# Mutating a minibinder against N-ethylmaleimide reductase

The target is bacterial N-ethylmaleimide reductase.

Target sequence: MLARRDYTAMSSSQPGKKSPLGVHAQGGHIAVQLWHTGRISHSSLQPGGQAPVAPSAINAGTRTSLRDENGQAIRVETSTPRALDTHEIPGIVNDFRQAIANAREAGFDLVELHAAHGYLLHQFLSPSSNHRTDQYGGSVENRARLVLDVIDAGIEEWGADRIGIRLSPVGTFQNVDNGPNEEADAPLSD

Starting binder sequence: MRVLTADLRMPNGIPARIRIQGPDITVEDAVEAARSLTDVEVVVEIDDEDDEVDVGADAEPRRR

Here is the predicted structure of the unmutated complex.
Amino acid sequence: MLARRDYTAMSSSQPGKKSPLGVHAQGGHIAVQLWHTGRISHSSLQPGGQAPVAPSAINAGTRTSLRDENGQAIRVETSTPRALDTHEIPGIVNDFRQAIANAREAGFDLVELHAAHGYLLHQFLSPSSNHRTDQYGGSVENRARLVLDVIDAGIEEWGADRIGIRLSPVGTFQNVDNGPNEEADAPLSD
Amino acid sequence: MRVLTADLRMPNGIPARIRIQGPDITVEDAVEAARSLTDVEVVVEIDDEDDEVDVGADAEPRRR
């Protein structure tokens, strides 16, 4: 017996434009969650074997999964990331904008931006992972700048009623400790 | 009510997870939705009734 979940922020608004996904023909709804792993990664997962990117060159101190030649998951230590140059950060915003536009064009109902659980957007928000001294670090306003720019891009692209955000926030951390492979939370204290 | 998820990468490399939910949705619906976003390899999983999907901390860790 299960209680059902009630998890998403509610928004009532007109559907996107493109149909017709078969989901809609069956009376269903479809959302896409987007994120960027940032430092929760390993160089073997990056183009050209390069270091993962992050707000600061601080290793997450946790593990991530790769797949071996048999498709089996193996756990490896995260690689030490390189700090993004200030000039690269608008490109991150544009990557999210493009992904949101693709979801709109495909006829999805909603995009959720994942700014929790130690991924890139969360890494910028948290003082423990963000030691930058430019306009993206230091004060709360500066640390939030990337996330807010991504939200603004999504609103420009699709509208505020189609963009949700997931935060590792203040009072929701009691939900995080149940995942069997959630070690990624330990290095990012909120 | 049925929930299906699929993990994928957007064409620009951004990791993504789609979630479809509805009374009569099928795996083919999830595959179609994933393919509408990307031509790249797609992994579909069936979650029965509940929307909790997690595990996996690869280049595309899923978070719950």

All structures and binding changes described here are computed predictions, not laboratory measurements.

## R17->K, D24->Y and E60->P

In the binder's second strand, R17 makes a backbone hydrogen bond with target Q33 and rests against target W35. In the binder's loops, D24 lies against target Q26 and E60 grazes target W35.

This variant is a poorer predicted binder than the starting design and is dropped. K17 keeps the arginine's contacts, but the binder shifts, Y24 only brushes target Q26, and P60 has no lasting partner. The weakened loop contacts may be responsible, though no mutation is tested alone.

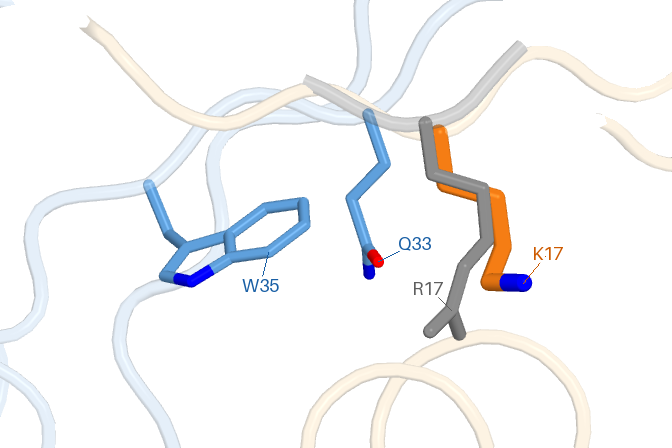
Binder R17->K beside target Q33 and W35, with the old side chain in gray, the new one in orange and target residues in blue. Only one of the repeated predictions is pictured each time, with dashes for its possible hydrogen bonds; the text goes by what most predictions agree on, which may be fewer bonds.

## Q21->T

Farther along the second strand, binder Q21 pairs its backbone with that of target H29.

Predicted affinity is about the same, so the starting design stays. The binder moves, yet T21 keeps the hydrogen bond, probably because the bond needs only main-chain atoms and threonine suits a strand.

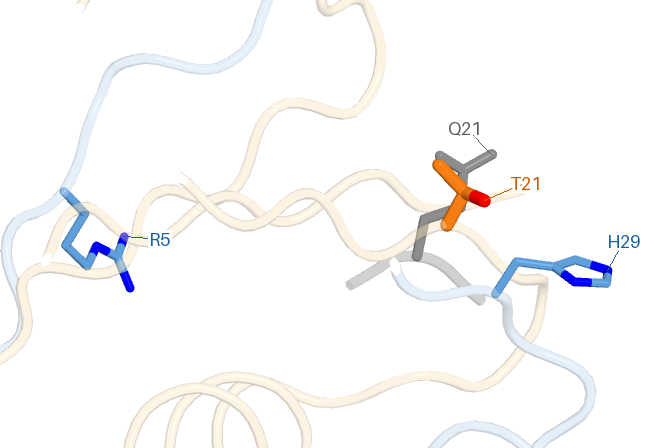
Binder Q21->T with target R5 and H29.

## I14->L

Binder I14, also in the second strand, nestles against target L34, D95 and F96. Leucine is equally large but branches farther from the backbone.

The variant outperforms the starting design in silico and becomes the best design so far, so L14 is carried forward. In the adjusted pose, it keeps target D95 and F96 and trades L34 for H36, while binder L37 gains target V32. Leucine's shape may let the binder settle more snugly into this partly hydrophobic patch.

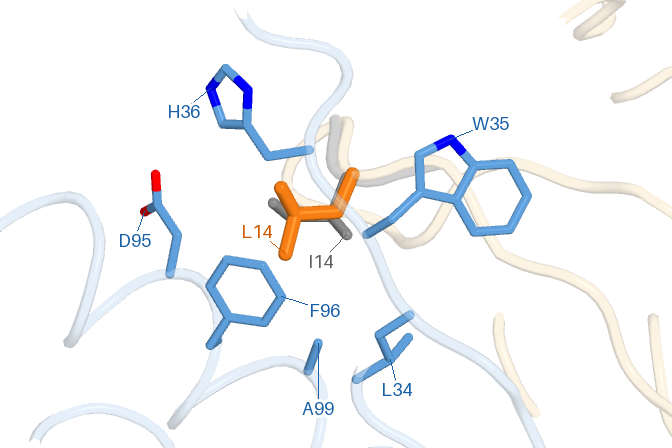
Binder I14->L among target L34, H36, D95 and F96.

## I20->V, E32->D and A33->P

Binder I20 sits against target V23 and I30. In the binder's helix, E32 currently has no stable contact, and A33 lightly touches target I30 and F108.

Predicted affinity falls, and the mutations are discarded. V20 keeps the same partners in a shifted pose, D32 forms a backbone hydrogen bond with target S19, and P33 meets target S19, I30 and F108. Added contacts need not mean a better fit: proline may strain the helix, and valine may fill its hydrophobic site less completely.

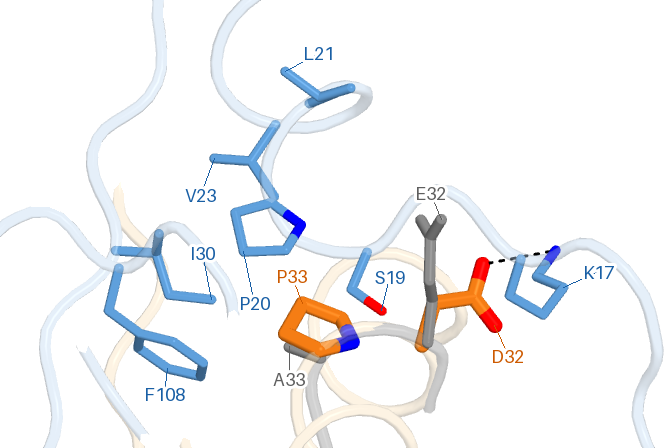
Binder E32->D and A33->P near target S19, L21, I30 and F108.

## L14->S

Binder L14 lies against target H36, D95 and F96. Serine puts a small, polar side chain in its place.

This mutation is predicted to diminish binding sharply, so leucine stays. The binder can no longer be placed reliably on the target. Together with the isoleucine comparison, this suggests that position 14 needs hydrophobic bulk, with shape providing finer tuning.

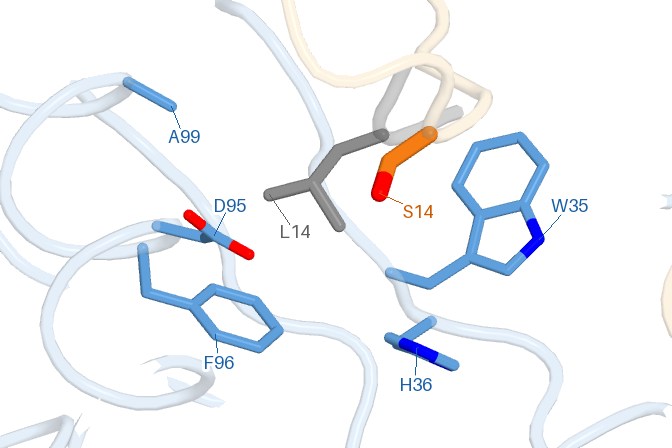
Binder L14->S with target H36, D95 and F96.

## G56->Y

Binder G56, in the fourth strand, has no persistent contact with the target. Tyrosine adds a large aromatic ring.

The variant performs on a par with the best design so far in silico and is not adopted. Although the pose changes, Y56 finds no lasting partner, which probably explains why the added surface makes little difference here.

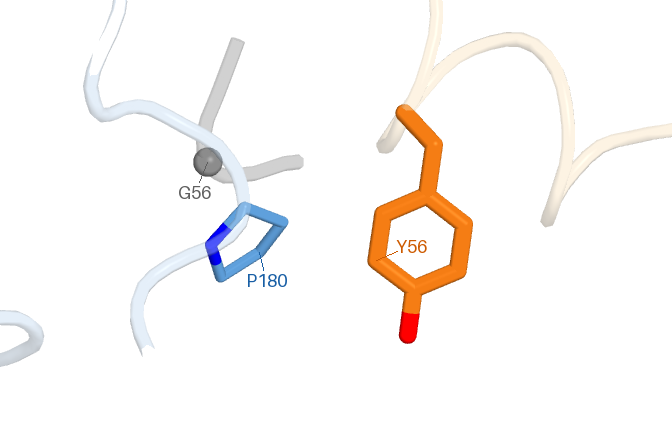
Binder G56->Y with target P180, the old binder overlaid on the new pose.

## T38->F, D54->E and V55->W

Binder T38 is in a loop, and D54 and V55 are in the fourth strand. None consistently touches the target.

The result is a far poorer predicted binder, with no dependable pose, and it is rejected. The earlier contacts do not explain this. One possibility is that the bulky aromatic side chains disturb the binder's own fold.

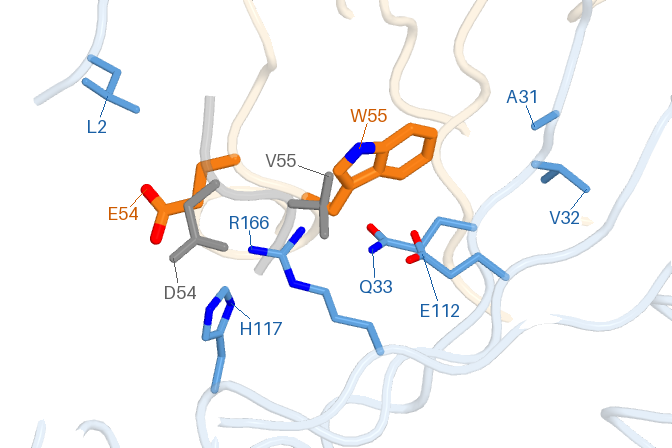
Binder V55->W and D54->E with target residues including A31, V32, Q33 and R166.

## E45->D, I46->V and V53->Q

In the binder's third strand, E45 forms a salt bridge with target R67. Binder I46 beside it and V53 in the fourth strand lack stable target contacts.

Predicted binding hardly changes, and the best design so far stands. The binder repositions and loses the salt bridge, leaving D45 and V46 just grazing target A3. That charge pair therefore seems dispensable, as exposed salt bridges often are.

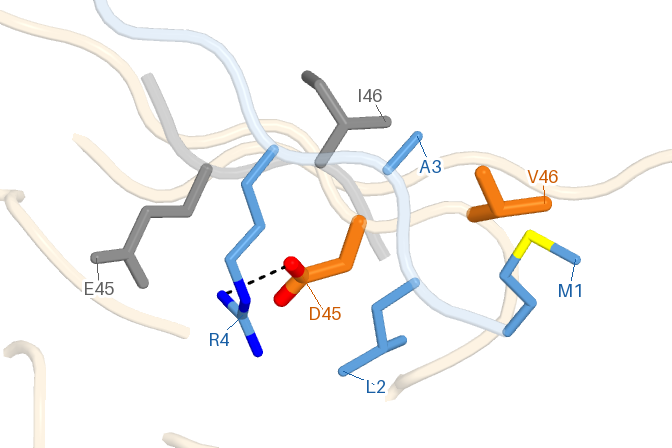
Binder E45->D and I46->V near target M1 through R4, the old binder overlaid on the new pose.

## R19->T

Binder R19, in the second strand, is hydrogen bonded to target A31, backbone to backbone.

This variant is a comparable predicted binder and is not taken forward. T19 preserves the bond, suggesting that the pairing requires neither arginine's length nor its charge.

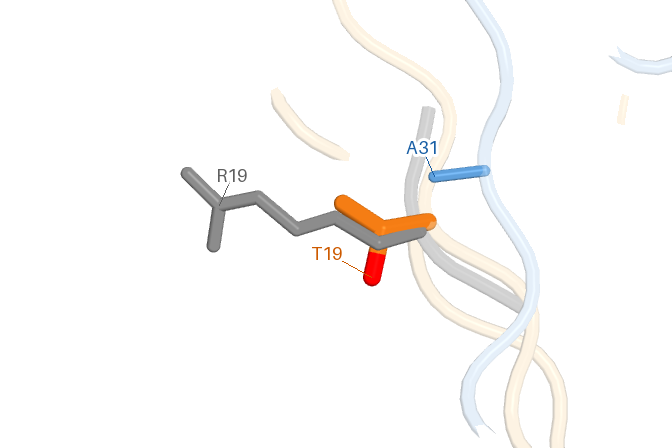
Binder R19->T beside target A31.

## V44->I

Binder V44 lies in the third strand without a regular target partner. Isoleucine lengthens it by one carbon.

Predicted affinity stays roughly level, and valine is retained. In an altered pose, I44 skims target A3, R4, R5 and Y7. These touches near the target's N-terminus are presumably too light to matter.

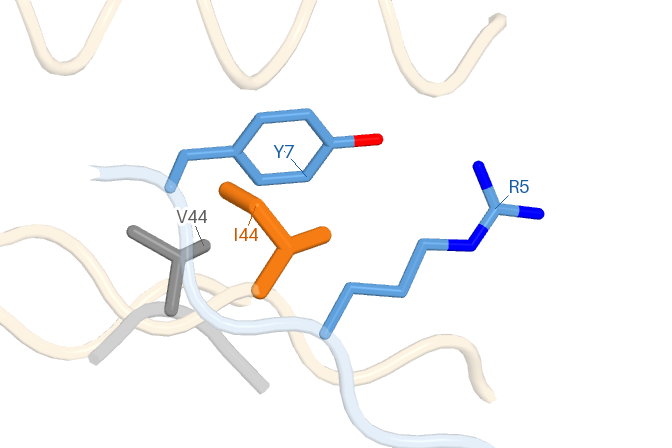
Binder V44->I with target R5 and Y7, the old binder overlaid on the new pose.

## Q21->T with L14 in place

Binder Q21, the backbone partner of target H29, changes to threonine again, now in the design carrying L14.

Once more there is no appreciable change in silico, so glutamine stays. T21 holds the pairing as the binder shifts, and binder V42 gains a backbone hydrogen bond with target Y7. Even this more specific contact near the target's N-terminus appears to add little.

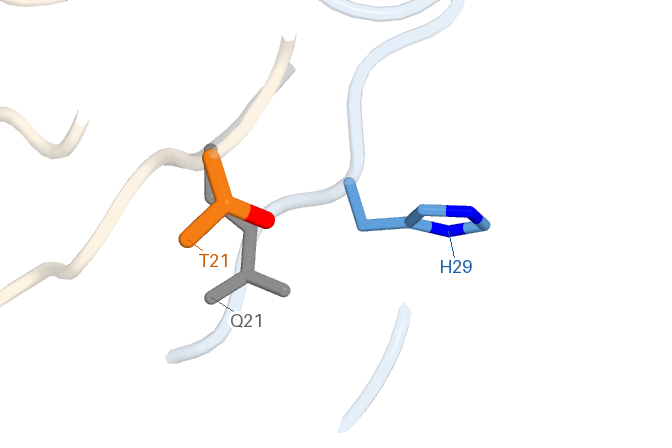
Binder Q21->T beside target H29.

## P15->Q, A16->P and I20->K

All these positions lie in the binder's second strand. P15 rests on target W35 and bonds to its backbone, A16 brushes target V32 through W35, and I20 contacts target V23 and I30.

Predicted affinity falls steeply, and the variant is set aside. No trustworthy pose emerges. Proline at 16 removes a backbone hydrogen bond donor and may distort the strand, while lysine at 20 brings charge to a hydrophobic site. Either could contribute, as could the loss of P15.

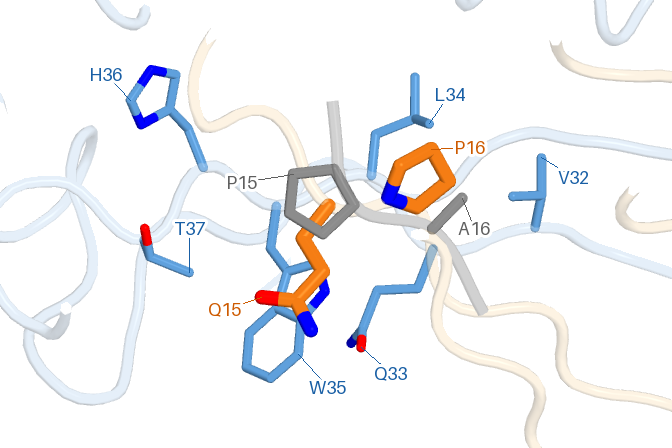
Binder P15->Q and A16->P along target V32 through T37.

## E32->R, S36->D and E41->Q

In the binder's helix, S36 lightly touches target A106 and F108. Binder E32, in the same helix, and E41, in a loop, have no settled contacts.

The combination underperforms in silico and is not kept. With the binder displaced, R32 grazes target G22, D36 presses against target A106, and Q41 meets target T8. Aspartate may be unwelcome beside a nonpolar patch and is a weak helix former, but the charge reversal at 32 could also matter.

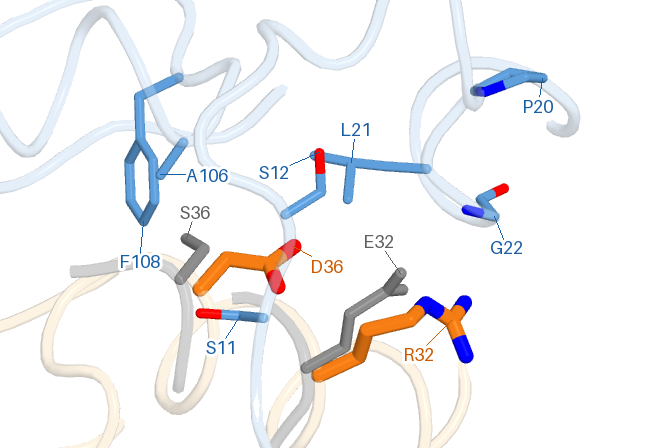
Binder S36->D and E32->R near target L21, G22, A106 and F108.

## I20->N, V55->N and E60->P

Binder I20 covers target V23 and I30, whereas binder V55 and E60 make no sustained target contact in the best design so far.

These mutations are predicted to diminish binding greatly, and none is retained. N20 still lies against target V23 and I30, but the pose changes: binder L37 loses target V32, while binder I25 and V27 reach target V23 and Y7, respectively. Burying a polar amide against hydrocarbon is a plausible cost, although the other mutations may share the blame.

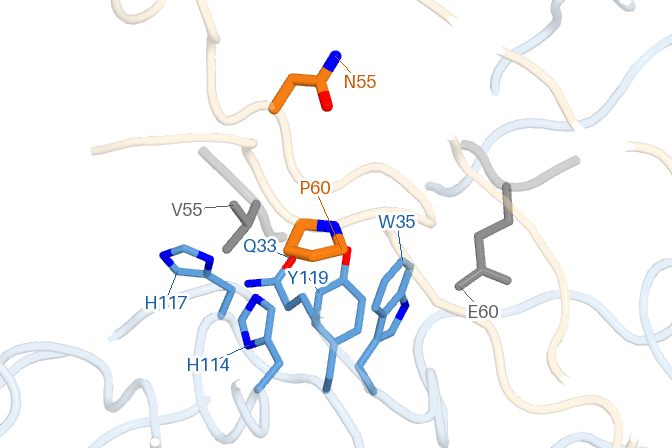
Binder E60->P and V55->N with target Q33, W35, H114, H117 and Y119, the old binder overlaid on the new pose.

## R19->T, I46->R and G56->Y

Binder R19 pairs with the backbone of target A31. Binder I46 and G56, in the third and fourth strands, have no regular target partners.

Together, the mutations are predicted to boost binding, and all are carried forward. T19 maintains the pairing, and R46 makes no stable target contact. In the new pose, Y56 lies against target R67, binder P61 gains target S65 and L66, and binder I18 gains target I30, while binder L37 loses target A103.

An aromatic ring can stack favorably on arginine, which may help extend the interface. However, R19->T and G56->Y each change little alone, and I46->R is never isolated, so the gain can be credited only to the set.

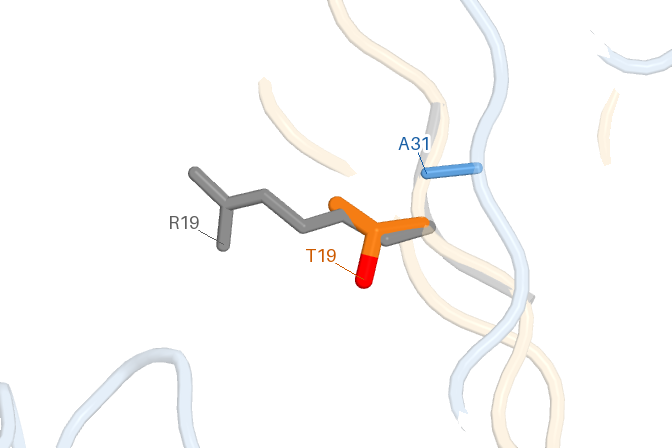
Binder R19->T next to target A31.

## The best design overall

The best design carries I14->L, R19->T, I46->R and G56->Y. It is a far better predicted binder than the starting design, and its interface is modelled with confidence.

Final binder sequence: MRVLTADLRMPNGLPARITIQGPDITVEDAVEAARSLTDVEVVVERDDEDDEVDVYADAEPRRR

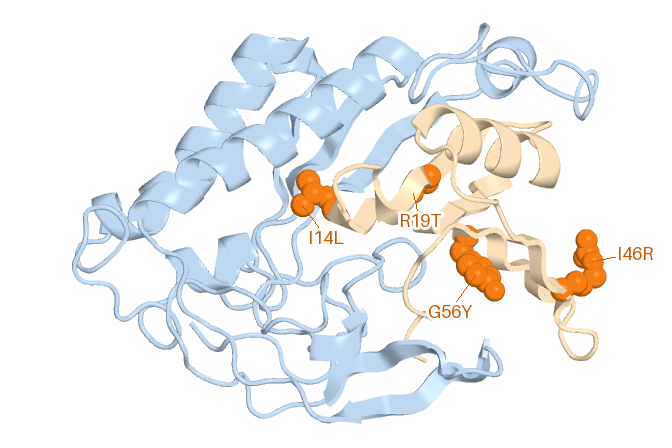
The whole final complex, with the target in pale blue, the binder in pale orange and side chains that differ from the start as orange spheres.

## What this target wants from a binder

The predictions favor a binder strand that pairs with the target's backbone, joining binder positions 15, 17, 19 and 21 to target W35, Q33, A31 and H29. Side-chain identity seems less important at 19 and 21, where threonine is tolerated.

Hydrophobic side chains flank this pairing. The clearest preference is at binder position 14, beside target H36, D95 and F96, where leucine beats isoleucine and serine fares far worse. Binder I20 covers target V23 and I30, and every variant replacing it loses predicted affinity, though always alongside other mutations. Binder M10 on target L34 and A99, and binder I18 and L37 around target F108, complete this surface, but alternatives there are untested.

At the edge, the favored design places binder Y56 and the following loop against target S65 to R67, an arrangement seen with T19 and R46 also present.

The predictions argue against polar residues at binder position 14 and probably 20. More tentatively, they disfavor new prolines within the pairing strand or helix, aspartate at 36, and bulky aromatics at 38 and 55. Extra contacts with the target's N-terminal stretch bring no evident predicted benefit.